# Side-chain requirements of a minibinder for 1-aminocyclopropane-1-carboxylate deaminase

The target was a 1-aminocyclopropane-1-carboxylate deaminase from Gammaproteobacteria. Its site was formed mainly by helices and glycine-rich loops, mixing lysines, arginines and accessible backbone groups with aromatic and aliphatic patches.

Target sequence: MLYSSEIQLLSVQPHWQAVTHPVLAANAVQLWLCGLQSTVAGVSGNKILKLNYPLQSALQQGYAGIVTFGGAFSNHLCAVAASCQQLGLRSIAYVRTEQLDLNNPTLAFCHARGMQLIATDRQHYRLRHQPDYLLQLQQRHPGFLLVPEGGSSADGARGVTQLALEQTPAGKADLLITATASGGTLAGLINRRQSAVLGIAVVKDASLSAKVQQLLTAPQTPPWQLNTDFCGAGYARFSPALLQFCRELASQGIYTEPVYTGKALAGVIELVRAGRIVAGSRLSFFHTGGLQGLDGLLYRRLITAADHALLSGSAAG

Starting minibinder, 63 residues: MEELMEEYLEMSNDDEDFQQLQAELLYLGYEMPKKEFNDFLDEFEAFLKKHGHDIDLGFFKVD

Predicted complex (target, then binder):
Amino acid sequence: MLYSSEIQLLSVQPHWQAVTHPVLAANAVQLWLCGLQSTVAGVSGNKILKLNYPLQSALQQGYAGIVTFGGAFSNHLCAVAASCQQLGLRSIAYVRTEQLDLNNPTLAFCHARGMQLIATDRQHYRLRHQPDYLLQLQQRHPGFLLVPEGGSSADGARGVTQLALEQTPAGKADLLITATASGGTLAGLINRRQSAVLGIAVVKDASLSAKVQQLLTAPQTPPWQLNTDFCGAGYARFSPALLQFCRELASQGIYTEPVYTGKALAGVIELVRAGRIVAGSRLSFFHTGGLQGLDGLLYRRLITAADHALLSGSAAG
Amino acid sequence: MEELMEEYLEMSNDDEDFQQLQAELLYLGYEMPKKEFNDFLDEFEAFLKKHGHDIDLGFFKVD
């Protein structure tokens, strides 16, 4: 553990919740929901795992701050802005946008935390991988650590391997499960090499299995599968039963939504019901999801204001 | 279209960024005429498939 109190504030720890459901009980299946708690306000645990070494390096080497890149809605930019503010570091972002719009809640979040935002057209933004361009930017921002990328699936997979997500409060999980759209989290669970892994696809992407395979670090893996039975009809098309399932989870203090995490958890229940997840199993479901879709569903009147408050946890506080 | 494909693939490479992309597309689809947005998704899906990415963007269509 690092001695600096600022660095200790970047810690990320698994937070476990047991899920109750009649189907789980009937099959003696334990379902442990694993989320990541972060000590950095407004920043997901996954983003902290990706930033841990760059932030440590900036502090240890006495850099004034971080220079980075991101799109106009980048979670990475939010993570850098909040982390740097908390650590007393400056932050500068080259934002892929023609114009900076502080009505954009992402950019407003970053600005409020002291991040300097620089509008960057797509041609220049694409140069962020070019060594000559990065050298030019380093010279433009002396005393800043350049972190040109922080959102790749490879970074996500590497971050996930740092945590023992199979070690539930009740013992080692027989199966690690995650909702899968990009494959980075799923690949990271597989690269843990501790337990069998199940991805539940929440999007229709025929290339997804190949994307996961490209992120595996060795030819030998534990057993793993990608289940595509629960993608649903579309982003905003979910059954009343799925919405009710999300309400039941919220009553346990588990906040999901019917387009991503809730969809995958409902799939787990169905796989247990069908005997496709072995009775008596201990499951660790890694919950990476935010509640980003709920505002849009409310705005389009696909859920009520009461459901939005319930599912987001806003009614609880 | 090639620039849009690169942007989509970049955001779709991280599960949290992909959740954000979904939220952004939902807002964008509200701000455009529905037919115009859905037609754009069909065109972009065909472009992605032509370039080796068999991705169903109908997932994001609005009613």
């Amino acid at each position: 553990m690092l001695y600096s109190s600022e660095i200790q504030l970047l810690s990320v720890q698994p937070h476990w919740q047991a899920v109750t459901h009649p189907v789980l009980a009937a099959n003696a299946v334990q379902l442990w929901l694993c989320g990541l708690q972060s000590t950095v306000a407004g920043v997901s645990g996954n983003k902290i795992l990706k930033l841990n070494y760059p932030l440590q390096s900036a502090l240890q080497q006495g850099y004034a701050g971080i220079v980075t890149f991101g799109g106009a809605f980048s979670n990475h930019l939010c993570a850098v802005a909040a982390s740097c503010q908390q650590l007393g570091l400056r932050s500068i972002a080259y934002v892929r946008t023609e114009q900076l719009d502080l009505n954009n809640p992402t950019l407003a979040f970053c600005h409020a935390r002291g991040m300097q935002l620089i509008a960057t057209d797509r041609q220049h933004y694409r140069l962020r991988h070019q060594p000559d361009y990065l050298l030019q930017l380093q010279q433009r921002h002396p005393g800043f650590l350049l972190v040109p990328e922080g959102g790749s699936s490879a970074d996500g997979a590497r971050g996930v391997t740092q945590l023992a997500l199979e070690q539930t409060p009740a013992g080692k999980a027989d199966l690690l499960i995650t909702a899968t759209a990009s494959g980075g989290t799923l690949a990271g669970l597989i690269n843990r090499r501790q337990s069998a892994v199940l991805g539940i696809a929440v999007v229709k992407d025929a290339s997804l299995s190949a994307k996961v395979q490209q992120l595996l670090t060795a030819p030998q893996t534990p057993p793993w599968q990608l289940n595509t039975d629960f993608c649903g009809a579309g982003y905003a098309r979910f059954s009343p039963a799925l919405l009710q399932f999300c309400r039941e989870l919220a009553s346990q203090g588990i906040y999901t939504e019917p387009v991503y995490t809730g969809k995958a958890l409902a799939g787990v229940i169905e796989l247990v019901r069908a005997g496709r997840i072995v009775a008596g199993s201990r499951l660790s479901f890694f919950h990476t999801g935010g509640l980003q879709g709920l505002d849009g569903l409310l705005y389009r009147r696909l859920i009520t204001a009461a459901d939005h408050a319930l599912l987001s946890g806003s009614a609880a506080g | 279209m090639e620039e849009l494909m690169e942007e989509y693939l970049e955001m779709s490479n991280d599960d949290e960024d992909f959740q954000q992309l979904q939220a952004e597309l939902l807002y964008l689809g509200y701000e455009m005429p529905k037919k115009e947005f859905n037609d754009f998704l069909d065109e972009f899906e065909a472009f992605l498939k032509k370039h080796g990415h068999d991705i169903d963007l109908g997932f994001f269509k609005v009613d």

Each step applied a mutation to the current lead, the best design up to that point. All structures and outcomes described here were model predictions rather than experimental findings.

## 1. E10→D

E10→D was evaluated for its effect on binding, and the prediction was neutral, so the starting design remained the lead. In the binder's first helix, E10 had hydrogen-bonded to target Y125; the shorter aspartate formed a salt bridge with target R128 instead. Binder D54 and D56 meanwhile lost bonds to target A206 and K204, so gains and losses may have cancelled.

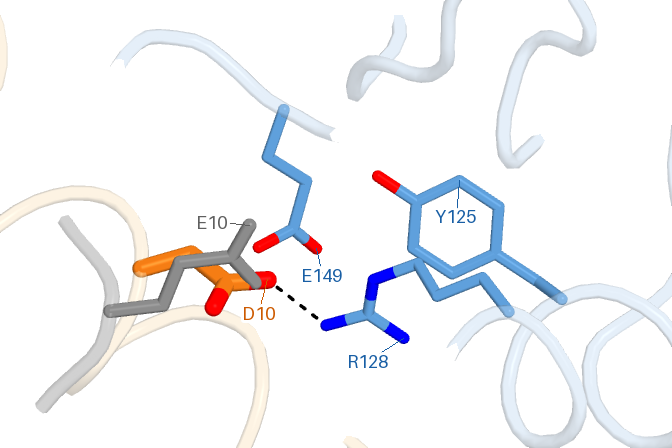
E10→D near target Y125, R128 and E149, with the old side chain gray, the new one orange and target residues blue. The close-ups each come from a single predicted structure, whose polar contacts are dashed; the description keeps to bonds found in a majority of the models.

## 2. F18→K

Per the model, F18→K probably lowered affinity. F18, in the binder's second helix, had rested against target A181 and V203, whereas the lysine could not be placed reliably. This nonpolar patch presumably suited a ring better than a charge that is costly to remove from water.

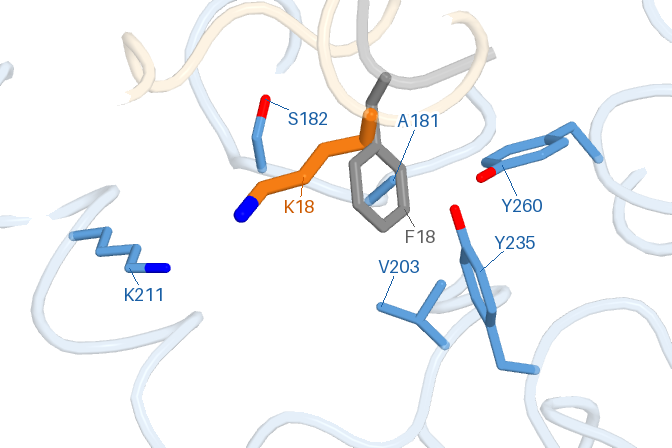
F18→K beside target A181, V203 and Y235.

## 3. Y30→R

Y30→R was predicted to benefit binding, and the variant became the current lead. In the second helix, Y30 had lain against target Y299 and R300, while the arginine only grazed R300. That local change did not explain the gain. Elsewhere, binder D15, Q20 and Y27 gained contact with target S182, N75 and P105, respectively, and binder D54 and D56 lost backbone bonds.

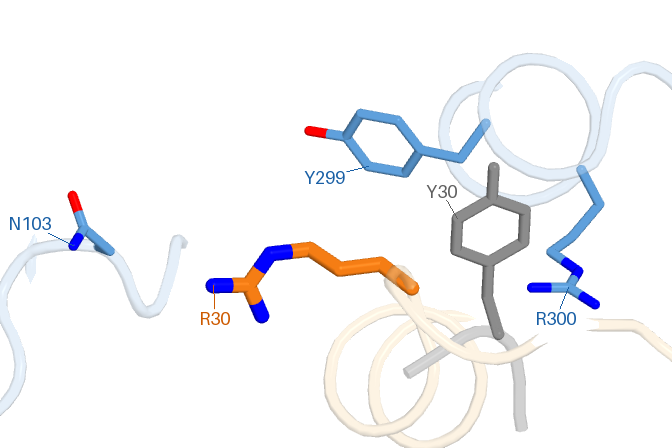
Y30→R with target N103, Y299 and R300.

## 4. Y27→I

In the Y27→I variant, predicted recognition of the target was poorer than in the current lead. Y27, also in the second helix, had contacted target F73 and N103 to P105, hydrogen-bonding to D101 and the backbone of N103 and N104. Isoleucine, whose placement was uncertain, lacked the reach and hydroxyl that this arrangement appeared to use.

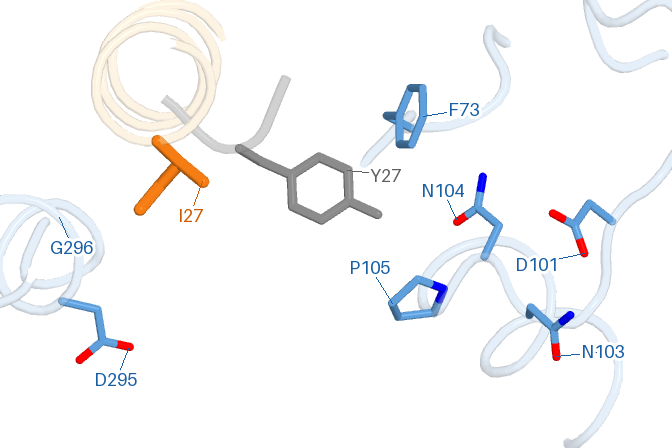
Y27→I among target F73, D101, N103, N104 and P105.

## 5. F47→Y

The computed verdict on F47→Y was unfavorable. Neither residue kept a stable contact with the target from this position in the third helix, yet the binder shifted. Its H53 to I55 segment gained contacts with target K211, A206 and D205, while its E6 and E10 lost salt bridges to target R122 and R96. The added hydroxyl may have acted indirectly, through the binder's own packing.

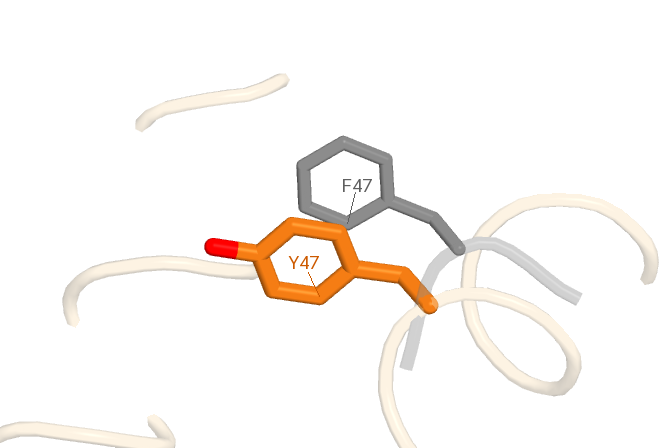
F47→Y, with the old binder superimposed on the new pose.

## 6. Y27→H

According to the model, Y27→H probably weakened binding. The histidine had no dependable position, where tyrosine had engaged target F73, D101 and N103 to P105. Although aromatic and able to form hydrogen bonds, it may have been too short to reach the same partners in this pose.

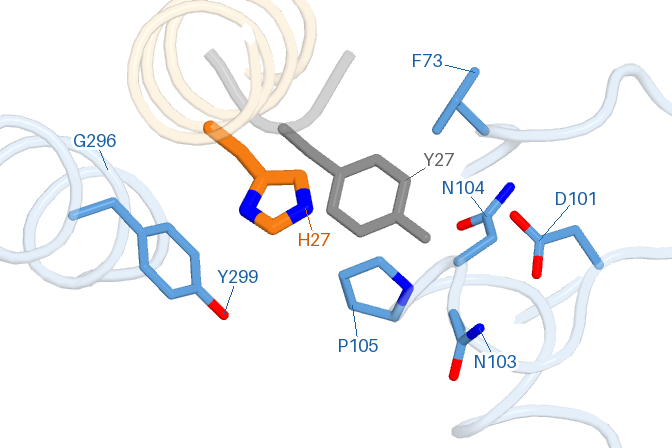
Y27→H overlaid on the lead's pose, near target F73, D101 and N103.

## 7. E3→K

Relative to the current lead, E3→K was expected to be strongly detrimental. E3, early in the first helix, had touched target T97 and hydrogen-bonded to the backbone of E98, despite lying near that residue's negative charge. Lysine might have relieved this repulsion, but no clear placement emerged. Loss of the hydrogen bond and the nearby positive charge of target R122 were plausible causes.

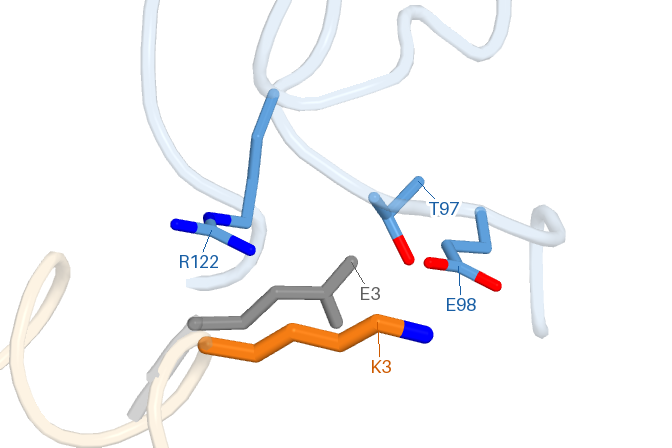
E3→K overlaid on the lead's pose, near target T97, E98 and R122.

## 8. D63→Y

With D63→Y, modelled recognition fell below that of the current lead. The binder's terminal aspartate had formed a salt bridge with target R237, and the tyrosine's position was unresolved. A neutral ring was apparently a poor substitute for that charge pair.

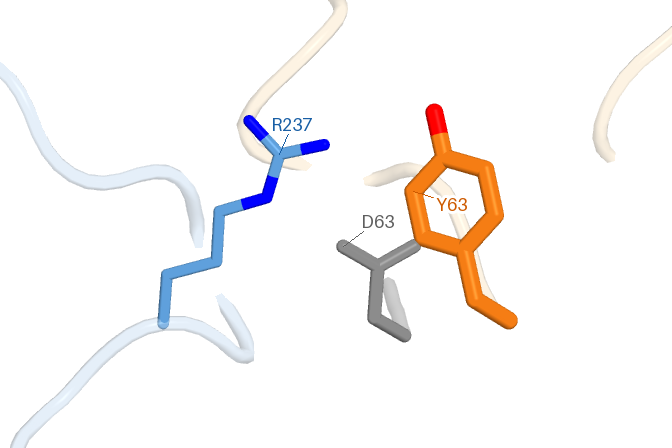
D63→Y overlaid on the lead's pose, beside target R237.

## 9. E24→A

E24→A was assessed, and the prediction was strongly unfavorable. E24 had leaned from the second helix onto target F73; the alanine could not be located with confidence. A methyl group probably could not span that gap, although this contact alone hardly explained so large a loss.

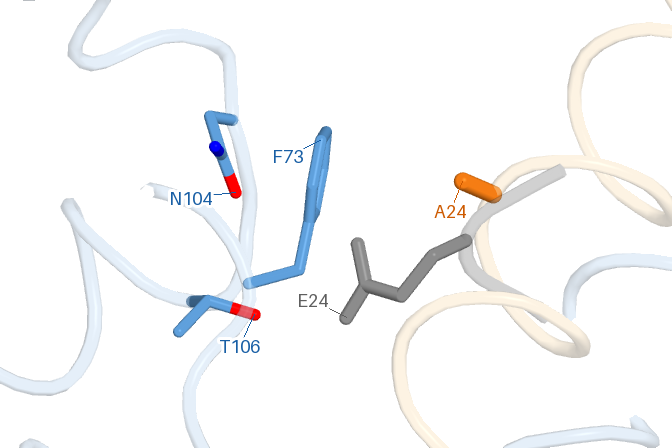
E24→A overlaid on the lead's pose, near target F73, N104 and T106.

## 10. Q19→W

Per the model, Q19→W probably reduced affinity sharply. Q19, in the second helix, had sat against target Y260, and no reliable arrangement was found for tryptophan. The rigid indole may have been too bulky for a space that accommodated a slender, flexible amide.

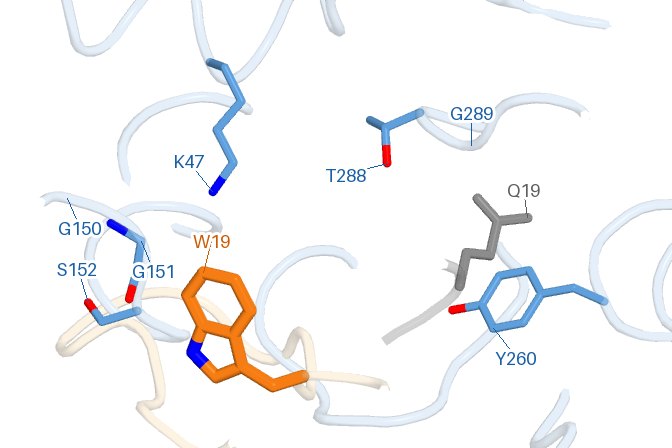
Q19→W overlaid on the lead's pose, among target K47, Y260, T288 and G289.

## 11. L26→Q

L26→Q was predicted to be highly detrimental to binding. From the second helix, L26 had nestled against target Y235, G296 and R300, while the glutamine's contacts remained uncertain. Burying a polar amide there likely cost hydration without supplying good hydrogen bonds in return.

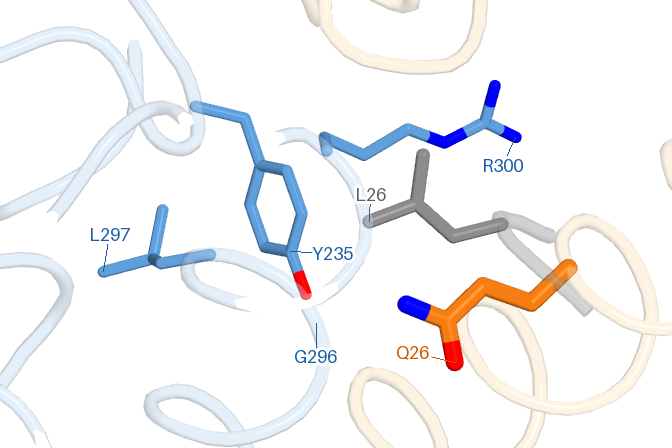
L26→Q with target Y235, G296, L297 and R300.

## 12. Q20→G

The Q20→G variant was computed to recognize the target less well than the current lead. Q20 had contacted target N75 and hydrogen-bonded to target Q292. Glycine, which was not placed with any certainty, offered no side chain for either role and may also have loosened the second helix.

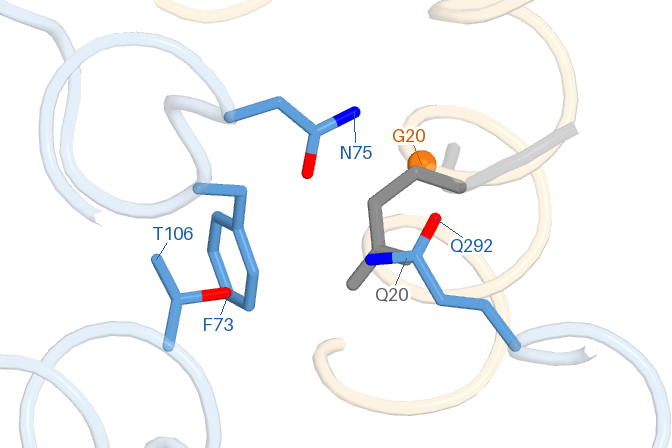
Q20→G near target F73, N75 and Q292.

## 13. E7→Y

For E7→Y, the model's call was unfavorable. In the first helix, E7 had fitted against target G71 and F73, hydrogen-bonded to the backbone of A72 and F73, and paired with R96. Tyrosine had no well-defined position, and probably could not replace a carboxylate that served both backbone groups and a positive charge.

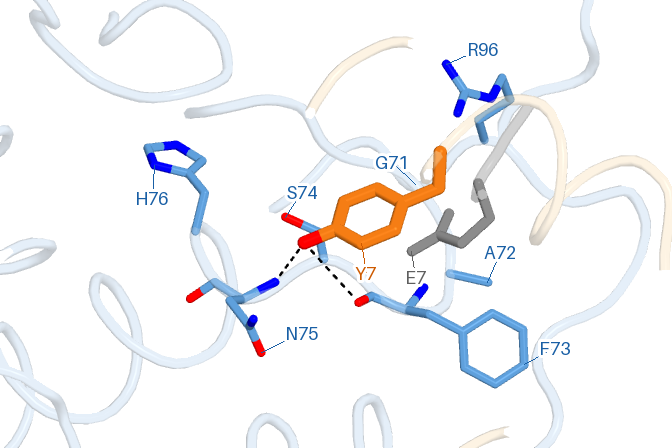
E7→Y beside target G71, A72, F73 and R96.

## 14. S12→V

The model indicated that S12→V probably raised affinity greatly, and it was carried forward with Y30→R. Both serine and valine, late in the first helix, merely brushed target S182, so direct contact did not explain the gain.

The binder shifted, however. Its E2 left target R122 and paired with R126, and its D14 and Q22 gained contact with target K50 and V259. Binder E6 lost its salt bridge to target R122, and binder E7 its contact with target G71. Valine may have altered the binder's internal packing and thereby its seating.

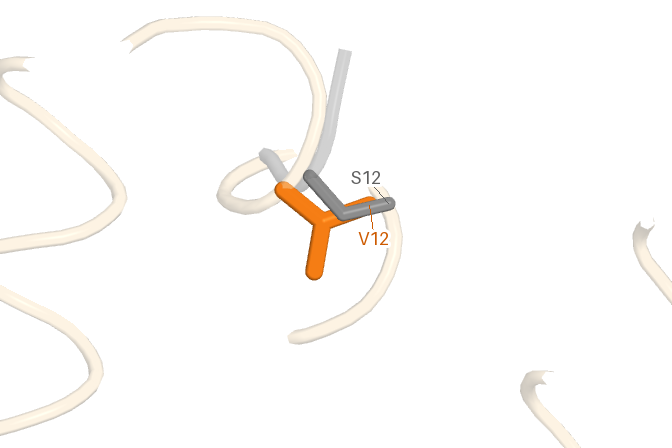
S12→V, with no target residue close enough to be drawn.

## 15. Y27→H

Relative to the new lead, Y27→H was predicted to be neutral, and it was not retained. Binder Y27 now lay against target D295, G296 and Y299, and histidine kept only the Y299 contact. Binder K61 gained a backbone hydrogen bond to target R300, while binder E2, E10 and D14 lost contacts. Unlike in step 6, tyrosine had no hydrogen bonds to forfeit, which may explain the tolerance.

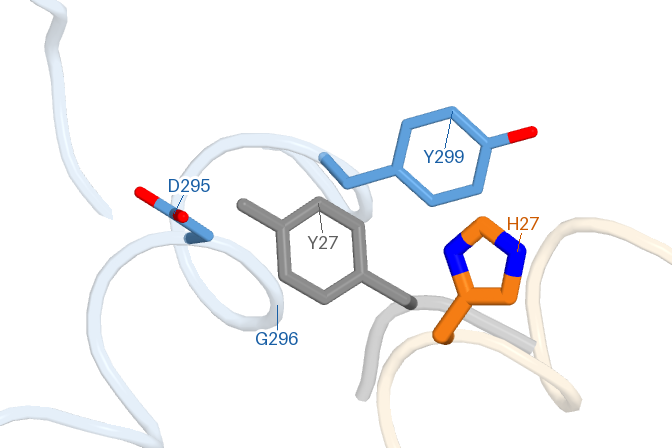
Y27→H with target D295, G296 and Y299.

## 16. Y27→I

In the Y27→I variant, predicted recognition improved, making it the current lead. Like histidine, isoleucine kept target Y299 and gave up D295 and G296. Binder E6, D17 and K61 gained polar bonds to target R122, N75 and R300, respectively, while binder E7 lost contact with target R96.

A compact hydrophobic group may have suited target Y299 better than either polar ring. The same mutation had been unfavorable in step 4, suggesting that its value depended on which surface this position faced.

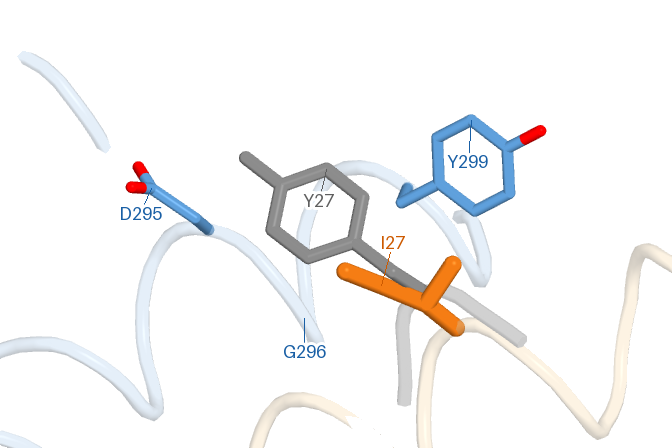
Y27→I with target D295, G296 and Y299.

## 17. E31→K

E31→K was evaluated, and the prediction was strongly unfavorable. In the second helix, E31 had touched and hydrogen-bonded to target Y299, whereas lysine made no lasting contact. Binder E7, E16 and Q19 gained contacts, but binder E6, E10 and D14 lost bonds to target R122, R96 and N46. The charge reversal removed a hydrogen-bond acceptor and may have been unwelcome near target R300 and R301.

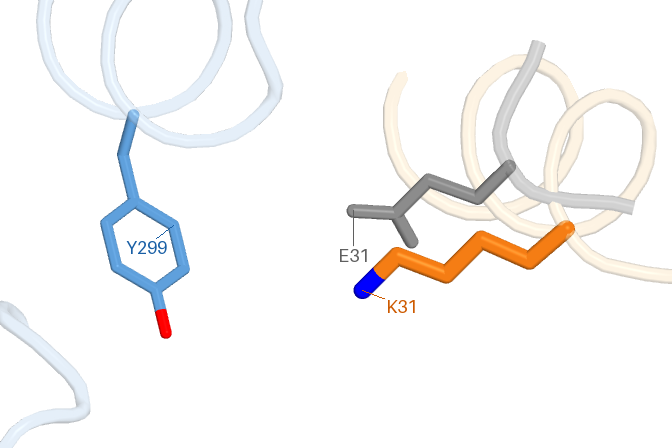
E31→K beside target Y299.

## The resulting design and the target's preferences

The best design was that of step 16, carrying S12→V, Y27→I and Y30→R. It was predicted to bind far better than the starting design, with a confidently modelled interface.

Final sequence: MEELMEEYLEMVNDDEDFQQLQAELLILGREMPKKEFNDFLDEFEAFLKKHGHDIDLGFFKVD

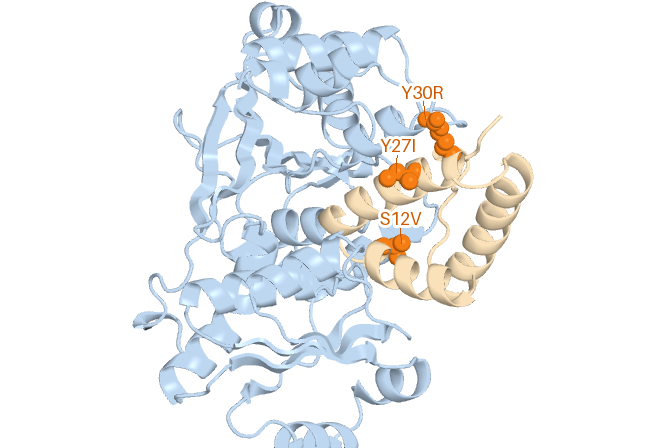
The whole final complex, with the target pale blue, the binder pale orange and side chains that differ from the start as orange spheres.

The predictions favored an acidic binder face. Binder E2 and E6 paired with target R122, E10 with target R96, D14 and D17 with target K47, and D63 with target R237. Binder D15 hydrogen-bonded to target A181, S182, T185 and Y260, and the binder's closing loop made backbone bonds with target K204, A206, Y235 and A236, although neither feature was probed by mutation. Aspartate was tolerated at binder position 10, while the original acids at 3, 7, 24, 31 and 63 outperformed their replacements.

Along the binder's second helix, the predictions favored hydrophobic residues at 18, against target A181 and V203, and at 26, against target G296 and L297, together with glutamines at 19 and 20 and arginine at 30. Valine at 12 and phenylalanine at 47 were preferred despite little or no direct contact, and isoleucine at 27 only once valine 12 was present and the pose had shifted. The binder changes to avoid, by these predictions, were lysine at 3, 18 or 31, a polar amide at 26, bulky rings at 7, 19 or 63, and truncation at 20 or 24.